Target, a hydrolase from Actinomycetes: MSINRVIIVHGFGAGVDDHWFPWLADAVDAERIALPESRDPREDPWTSTLVSAFGDVDENTTIVAHSLGCVASIRALSATLSPDGRLGRFVAVAPFARTLQPVGEPDLDAFIESGLPAFLSGIDVASVGRQIIDRHVLRSDDDPVVDATASDEFADLLATTSLVVPGAGHFLADDGVTRLDEVVRLLR

Starting design, a 66-residue minibinder: MDLTGMTLHQLRVTRFHFRRMAYKLRIGDDAQYGYSDYTPEEKEVVAQEADPKWKQAQAAIQEARA

Computed backbone of the complex, before any changes:
Amino acid sequence: MSINRVIIVHGFGAGVDDHWFPWLADAVDAERIALPESRDPREDPWTSTLVSAFGDVDENTTIVAHSLGCVASIRALSATLSPDGRLGRFVAVAPFARTLQPVGEPDLDAFIESGLPAFLSGIDVASVGRQIIDRHVLRSDDDPVVDATASDEFADLLATTSLVVPGAGHFLADDGVTRLDEVVRLLR
Amino acid sequence: MDLTGMTLHQLRVTRFHFRRMAYKLRIGDDAQYGYSDYTPEEKEVVAQEADPKWKQAQAAIQEARA
């Protein structure tokens, strides 16, 4: 029944029907969390929504998160997991745990400057990572939004290594990414 | 488009900009680019002008990595 609960957490400017999220949800019967005001994200509403939607996650729960959704999920897990609690699997796609450089896109640059610091403040990826049984990071080799070193640092904090998906950009439909078989392979 | 002197990062940002702009114009999610007064047909012309630009940047990225 809930032996393999899978939850998809989108990033900045996205929703449940974007990019590869609906494809993955159909492939593995995943829940998709709709985060509030994703074009002007605020840390408190995102954390509250994720904590509520996660509920009592456990060893049979998988979270697949994209970009900003990765640190948002880590923060929500920190708030909801008991000290003895464990999450079964975390798959981080294009993650980062540090600030990003502007990319010349007004919407992204405004968020990087004004909203992103709150999502990063006080986050401890390594501590939450010690409560996750299976930890995976996917990154591309050509992401212009999240530098490869930022995703590799996130992988190091999770005590894992990055799986490189060539040519995936930032894993957006804009980049031609509407399926992501690498994630399905990790969930089997 | 003049890509002279661009770093690999600048090329990737350039590809991202024009590819994203073309995509968003075609799906009607283009408010930040200032084409709100354009018809869908006019937006398609702009998207078609953007396509060779991100493809040029992509080719330059491939050359820089070779």

The site on the target is mostly loop and strongly acidic. Its carboxylates come in three groups: E105 and D107, D141 to D143, and D174 and D175. Among them lies a nonpolar patch formed by V103, L108, P144 and V145, while R39 supplies a positive charge. The binder meets this surface mainly with its first helix, helped by the following loop and the end of its second helix.

All structures and outcomes here are computed predictions, and no binding has been measured. Each variant is made from the parent sequence, meaning the best design so far.

## Variant 1

Q: What is the predicted verdict on Y23->N/R65->M?

A: Beneficial. In the first helix, Y23 rests against target A173 and D174, whereas the smaller N23 hydrogen bonds to D174. At the end of the second helix, M65 gives up the arginine's salt bridge to target D141. Elsewhere, binder R19 gains a salt bridge to target D175, while R12 and R15 lose hydrogen bonds to the target backbone. With gains and losses mixed, neither mutation can take the credit. Both carry forward.

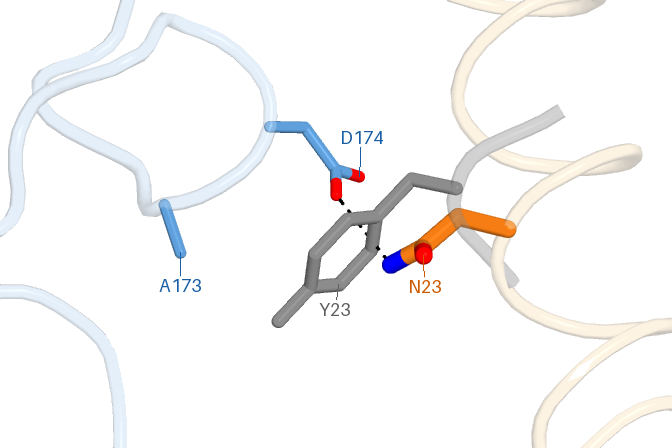
Y23->N beside target A173 and D174, with the old side chain in gray, the new one in orange and target residues in blue. In every panel, a dashed line is a polar contact in that particular model; the text goes by what most predictions agree on, which may be fewer bonds.

## Variant 2

Q: Does R12->Y/V13->I/N23->Y weaken or strengthen predicted binding?

A: It strengthens it. In the first helix, Y12 keeps the arginine's contact with target D142, adds P144 and hydrogen bonds to the backbone of D141. I13 reaches target P144 as well as V103, and position 23 returns to tyrosine and its original packing. Binder R15 also regains its backbone hydrogen bond. Fuller coverage of the nonpolar patch may explain the gain. This becomes the parent sequence.

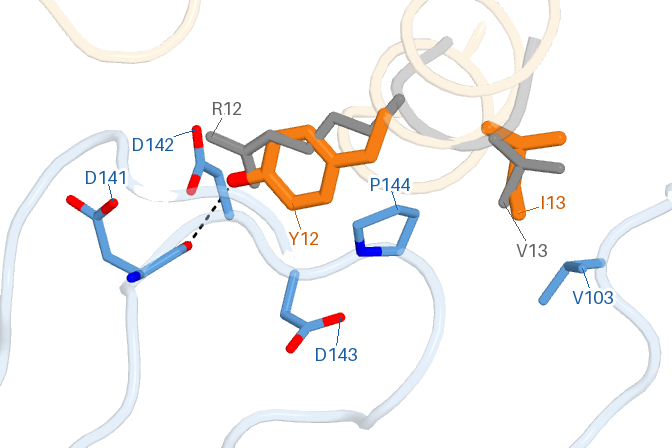
R12->Y/V13->I with target V103 and D141 to P144.

## Variant 3

Q: In which direction does R15->D/H17->Y shift expected affinity?

A: Sharply downward. In the parent's first helix, R15 forms a salt bridge with target D142 and hydrogen bonds to its backbone, while H17 hydrogen bonds to target E105. The variant cannot be placed reliably on the target, so its contacts are unknown. An aspartate facing D142 would probably be repelled, though the bulkier Y17 may contribute too.

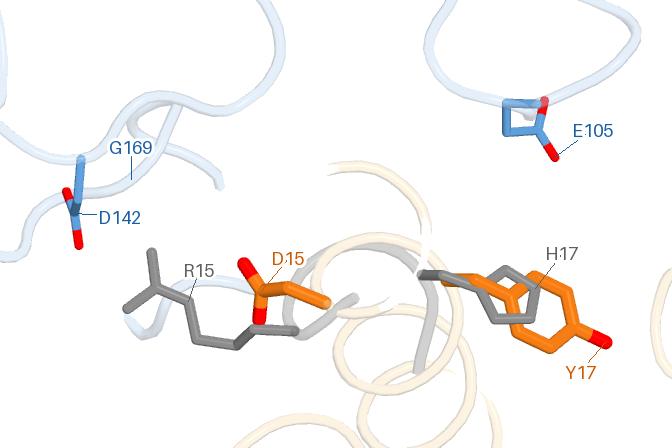
R15->D/H17->Y with target E105, D142 and G169.

## Variant 4

Q: Is R15->N/F16->L modelled as a stronger or weaker binder than the parent sequence?

A: Much weaker, with no dependable binding mode. The parent's F16 sits in the middle of the interface, against target E105, L108, P144 and V145. Leucine offers less surface than that ring, and asparagine lacks the charge and reach that R15 brings to target D142. Either loss could be responsible.

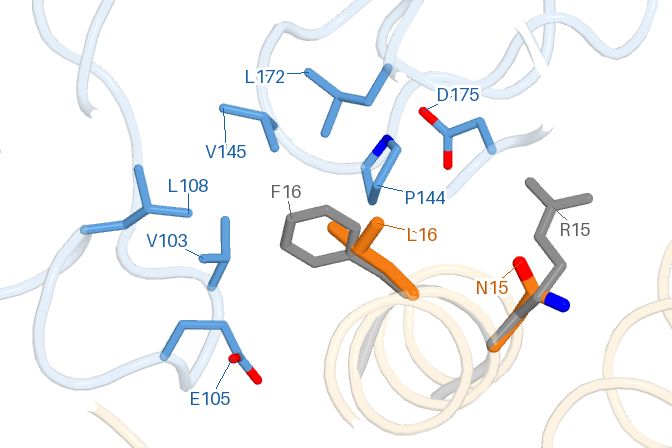
R15->N/F16->L laid onto the parent's pose, with target V103, E105, L108, P144 and V145.

## Variant 5

Q: Is R15->K/D29->L deleterious to predicted binding?

A: Yes, severely, and the binder's position becomes uncertain. Lysine keeps the positive charge, but may be unable to engage both the side chain and backbone of target D142 as arginine's broad guanidinium group can. In the binder's loop, leucine also removes the charge that pairs D29 with target R39, so lysine cannot be blamed alone.

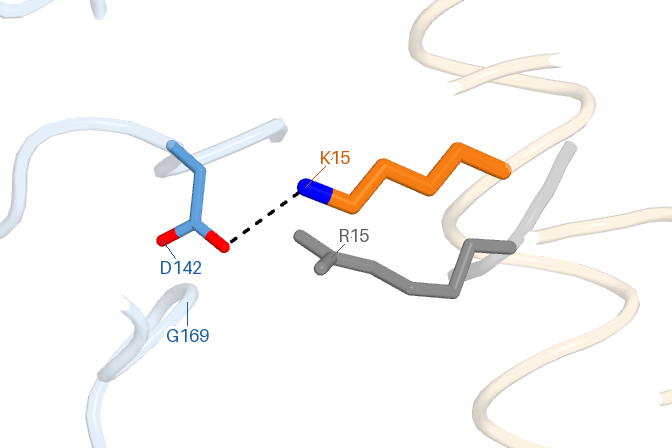
R15->K with target D142 and G169.

## Variant 6

Q: What is the computed verdict on H17->N/Y23->L?

A: Highly detrimental. The parent uses H17 to hydrogen bond to target E105 and Y23 to cover target A173 and D174. Both rings give way to smaller side chains, and no trustworthy complex emerges. Variant 1 does well without a ring at position 23, which casts some suspicion on N17, but leucine may simply suit that acidic spot poorly.

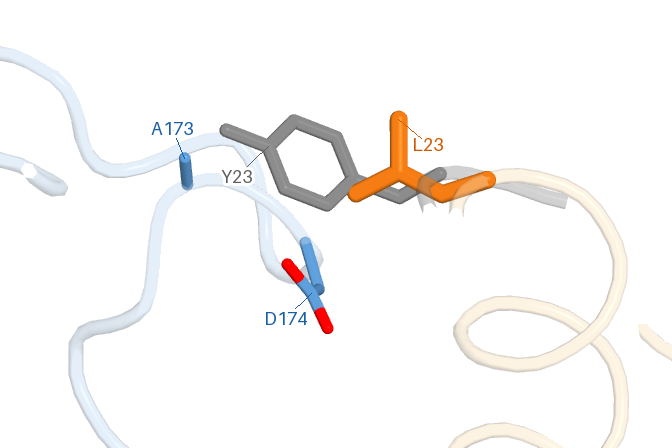
Y23->L with target A173 and D174.

## Variant 7

Q: Does F16->M/Q32->A weaken or strengthen modelled binding?

A: It weakens it. M16 touches target V103 and P144 but misses E105, L108 and V145, which the phenyl ring reaches. In the loop, A32 loses the glutamine's hydrogen bonds to target E105 and D107. Binder R20 also loses its salt bridge to D107. Thinner packing and a reduced polar network are both plausible causes.

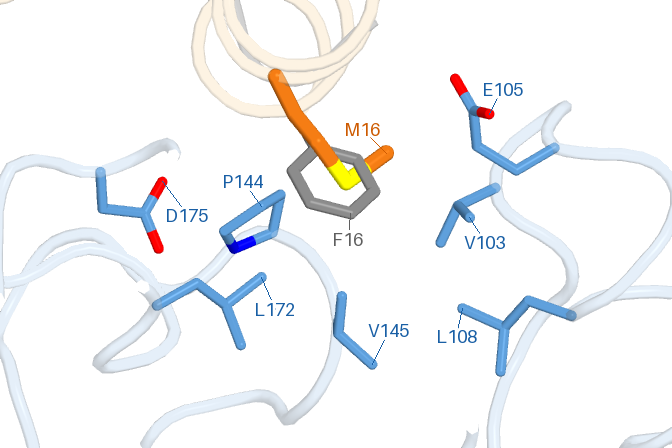
F16->M among target V103, E105, L108, P144 and V145.

## Variant 8

Q: Which way is affinity predicted to move with R19->Q/R20->M/D29->L?

A: Steeply downward. Each replaced residue is part of an ion pair in the parent: R19 with target D175, R20 with target E105 and D107, and D29 with target R39. All the replacements are uncharged, and the variant finds no convincing placement, probably because so much charge complementarity disappears at once.

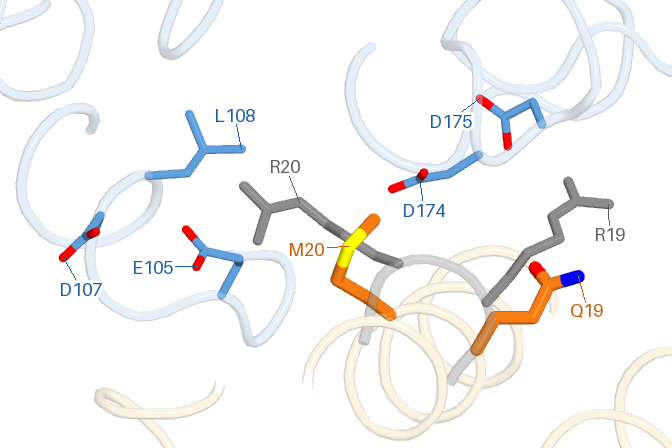
R19->Q/R20->M with target E105, D107, D174 and D175.

## Variant 9

Q: Should I13->M/R15->A bind more strongly or more weakly than the parent sequence?

A: Far more weakly, by prediction, and how it would sit is unclear. Alanine cannot reproduce the polar bonds from R15 to target D142. Methionine remains nonpolar but is more flexible than I13, which lies against target V103 and P144. Losing the arginine is the more drastic chemical change, although its effect is not isolated.

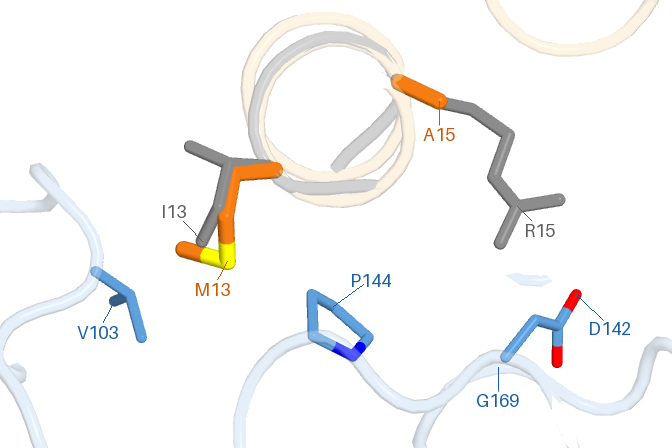
I13->M/R15->A superimposed on the parent's pose, with target V103, D142, P144 and G169.

## Variant 10

Q: Is R15->H/P52->A expected to harm binding?

A: Yes, greatly, leaving no reliable bound arrangement. P52, in the binder's second helix, has no lasting contact with the target, so position 15 is the likelier cause. Histidine is shorter than arginine and mostly neutral, making it a poorer partner for target D142. An effect of A52 on the binder's fold remains possible.

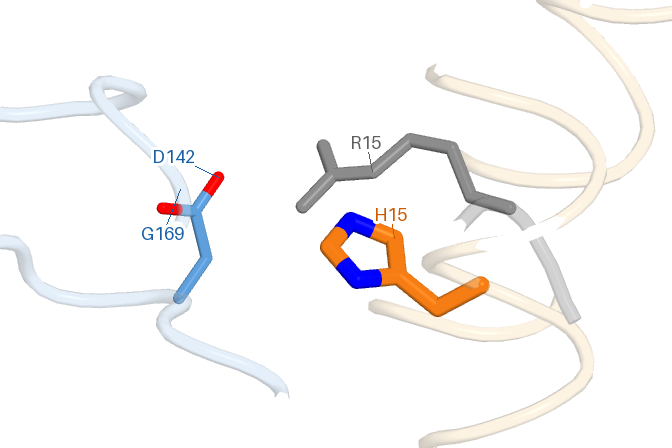
R15->H with target D142 and G169.

## Variant 11

Q: What verdict does the prediction give R19->K/Q32->Y/Y33->H?

A: Strongly detrimental. K19 still lies against target D174 and D175 and bonds to the backbone of D175, but the salt bridge is gone. Y32 only grazes target E105, where glutamine hydrogen bonds to both E105 and D107. H33 trades a hydrogen bond to target E105 for contact with P106. Binder F16 also loses target L108, and R20 its pairing with target D107. The damage seems spread across the interface.

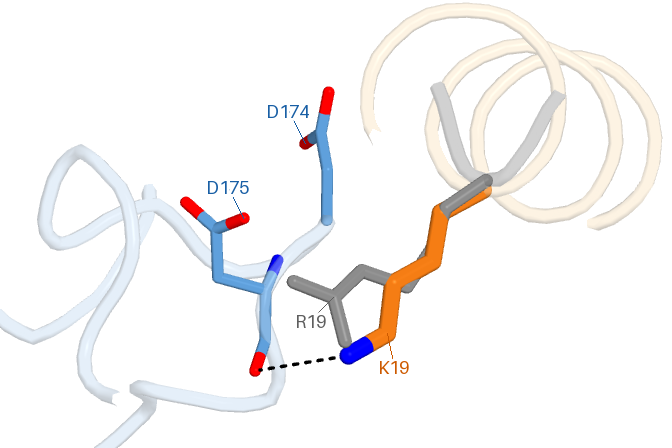
R19->K with target D174 and D175.

## Variant 12

Q: Does R15->H/R19->N weaken or strengthen computed binding?

A: It weakens it greatly, and the complex is too uncertain to read. These arginines sit about a helical turn apart and hold separate acidic groups on the target, D142 and D175. Shorter, largely neutral side chains would presumably let go of both.

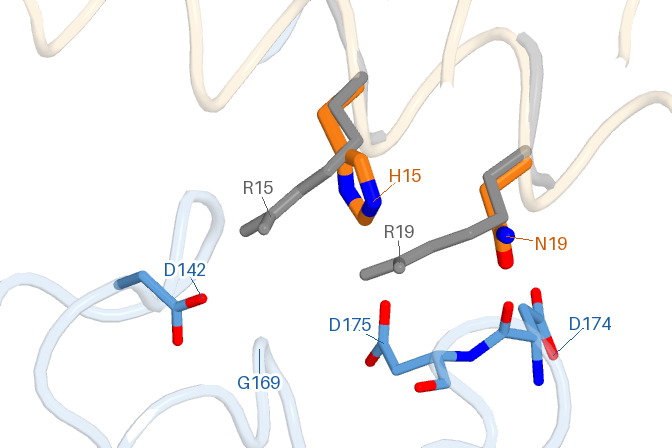
R15->H/R19->N laid onto the parent's pose, with target D142, G169, D174 and D175.

## Variant 13

Q: In which direction does H9->R/Y12->L shift predicted affinity?

A: Upward. Early in the first helix, H9 simply leans on target P144, whereas R9 hydrogen bonds to the backbones of target P102 and P144. L12 loses the tyrosine's bond to target D141 but still covers D142 and P144. Binder F16 and M65 pick up target V103 and D141 respectively, while Q32 loses a hydrogen bond to target D107. Bridging two target loops with R9 may drive the gain, though the mutations are not separated. This becomes the parent sequence.

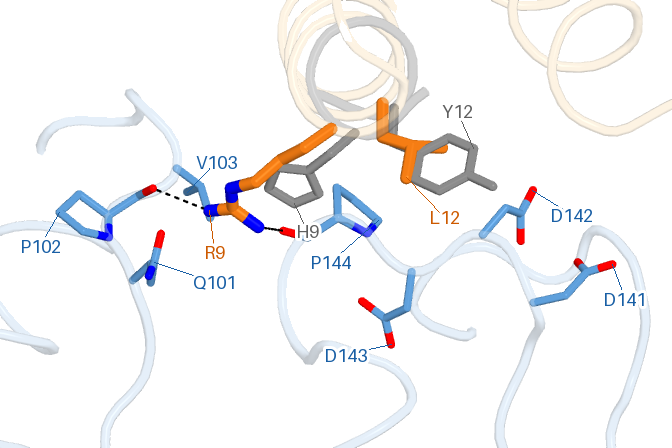
H9->R/Y12->L with target Q101 to V103 and D141 to P144.

## Variant 14

Q: Is R20->I/Y23->I a stronger or weaker predicted binder than the parent sequence?

A: Much weaker, without a well-defined position on the target. Isoleucine cannot replace the salt bridges from R20 to target E105 and D107, and it lacks the flat ring that Y23 lays on target A173 and D174. Branched hydrocarbons are probably a poor match for these charged surfaces.

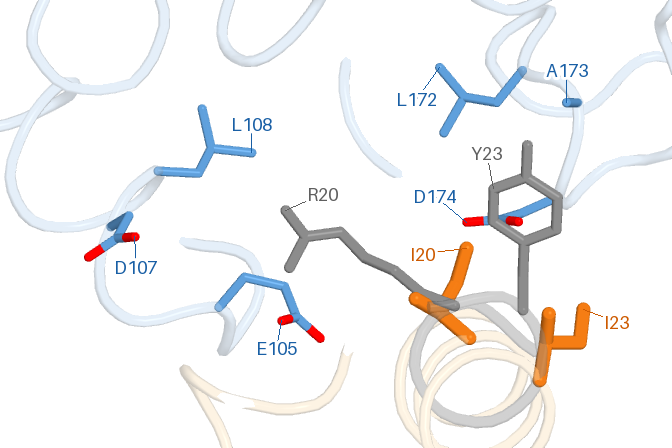
R20->I/Y23->I with target E105, D107, A173 and D174.

## Variant 15

Q: Is F16->I/Y23->L/Y33->K deleterious to modelled binding?

A: Yes, very. The variant removes the F16 ring from the target's nonpolar patch, the Y23 ring from target A173 and D174, and the tyrosine at 33 that hydrogen bonds to target E105. Lost aromatic packing is a reasonable guess at the cause, but there is no credible complex to check it against.

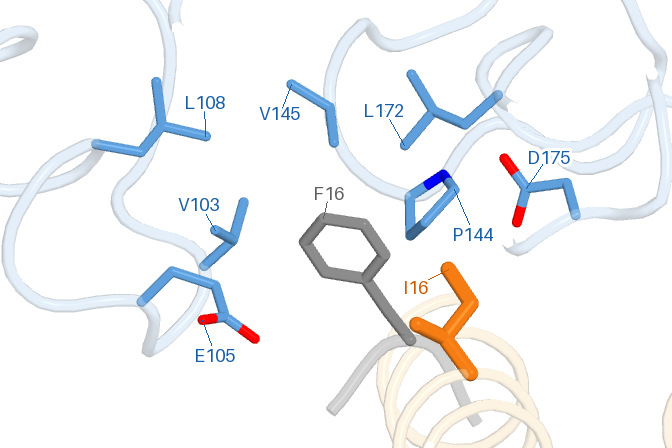
F16->I among target V103, E105, L108, P144 and V145.

## Variant 16

Q: What is the predicted verdict on F16->W/M65->R?

A: Detrimental. W16 keeps most of the phenylalanine's partners, exchanging target L108 for L172. R65 adds a salt bridge and a backbone hydrogen bond to target D141, which looks favorable. However, binder R9 loses its bond to target P144, R19 its contact with target D174, and R20 its salt bridge to target D107. The larger indole may nudge the helix out of its best fit.

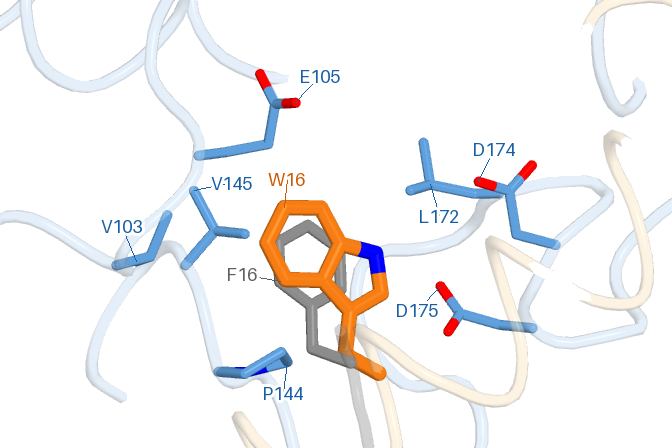
F16->W among target V103, E105, P144, V145 and L172.

## Variant 17

Q: Does R9->E/R19->K weaken or strengthen expected binding?

A: It weakens it greatly. Glutamate cannot donate the hydrogen bonds that R9 makes to the backbones of target P102 and P144, and it makes no stable contact. K19 stays against target D174 and D175 but lacks the salt bridge, as in variant 11. This suggests that arginine's shape matters at position 19 as well as its charge.

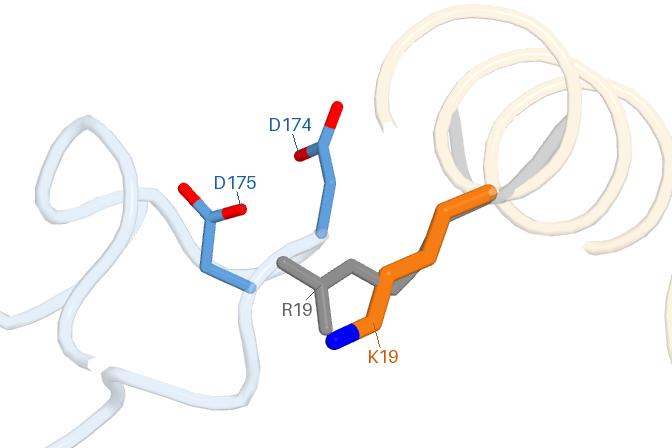
R19->K beside target D174 and D175.

## Variant 18

Q: Which way does T14->L/F16->W/Q32->P move predicted affinity?

A: Downward. Position 14, in the first helix, has no steady target partner before or after. W16 again misses target L108, and P32 gives up the glutamine's hydrogen bond to target E105 and contact with D107. Binder H17 also loses its bond to E105, and R9 swaps the backbone of target P144 for that of Q101. Both the larger ring and the altered loop may contribute, and the parent sequence stands.

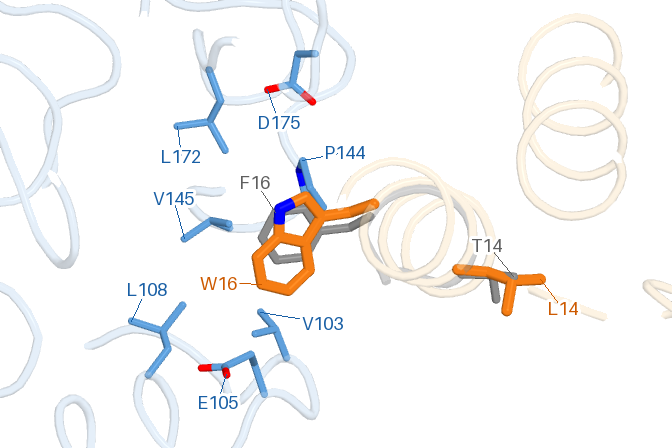
T14->L/F16->W with target V103, E105, L108, P144 and V145.

## The resulting design

The best design is variant 13: MDLTGMTLRQLLITRFHFRRMAYKLRIGDDAQYGYSDYTPEEKEVVAQEADPKWKQAQAAIQEAMA

It differs from the start by H9->R/R12->L/V13->I/R65->M. It fares far better than the start in prediction, and its interface is modelled with confidence.

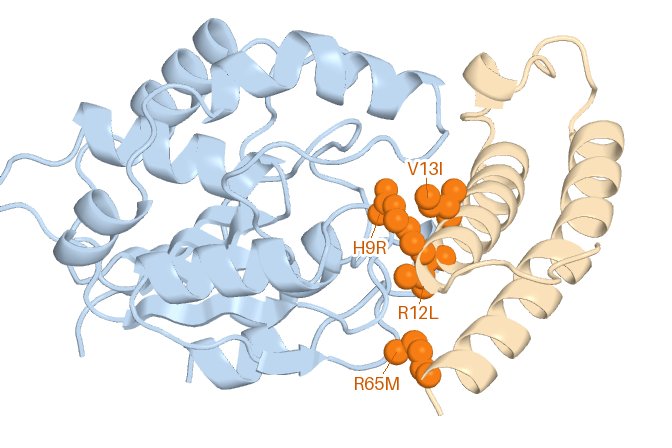
The final complex, with the target in pale blue, the binder in pale orange and side chains that differ from the start as orange spheres.

Every variant combines mutations, so the lessons for single positions are inferences. The predictions favor a helix with a nonpolar center flanked by arginines. Phenylalanine at binder position 16 covers the target's V103, L108, P144 and V145, supported by L12 and I13. Variants with an aliphatic side chain or tryptophan at 16 all fare worse.

Around that center, they favor R15 for target D142, R19 for target D175, R20 for target E105 and D107, and R9 for the target backbone at P102 and P144. Binder H17, Q32 and Y33 supply hydrogen bonds to target E105, and D29 pairs with target R39. Position 23 accommodates tyrosine or asparagine, and a salt bridge from position 65 appears dispensable.

The predictions argue against replacing the arginines at 9, 15, 19 and 20, even with lysine where it is tried, against placing acidic or purely aliphatic side chains where those arginines face the target, and against stripping the binder's loop of its polar contacts.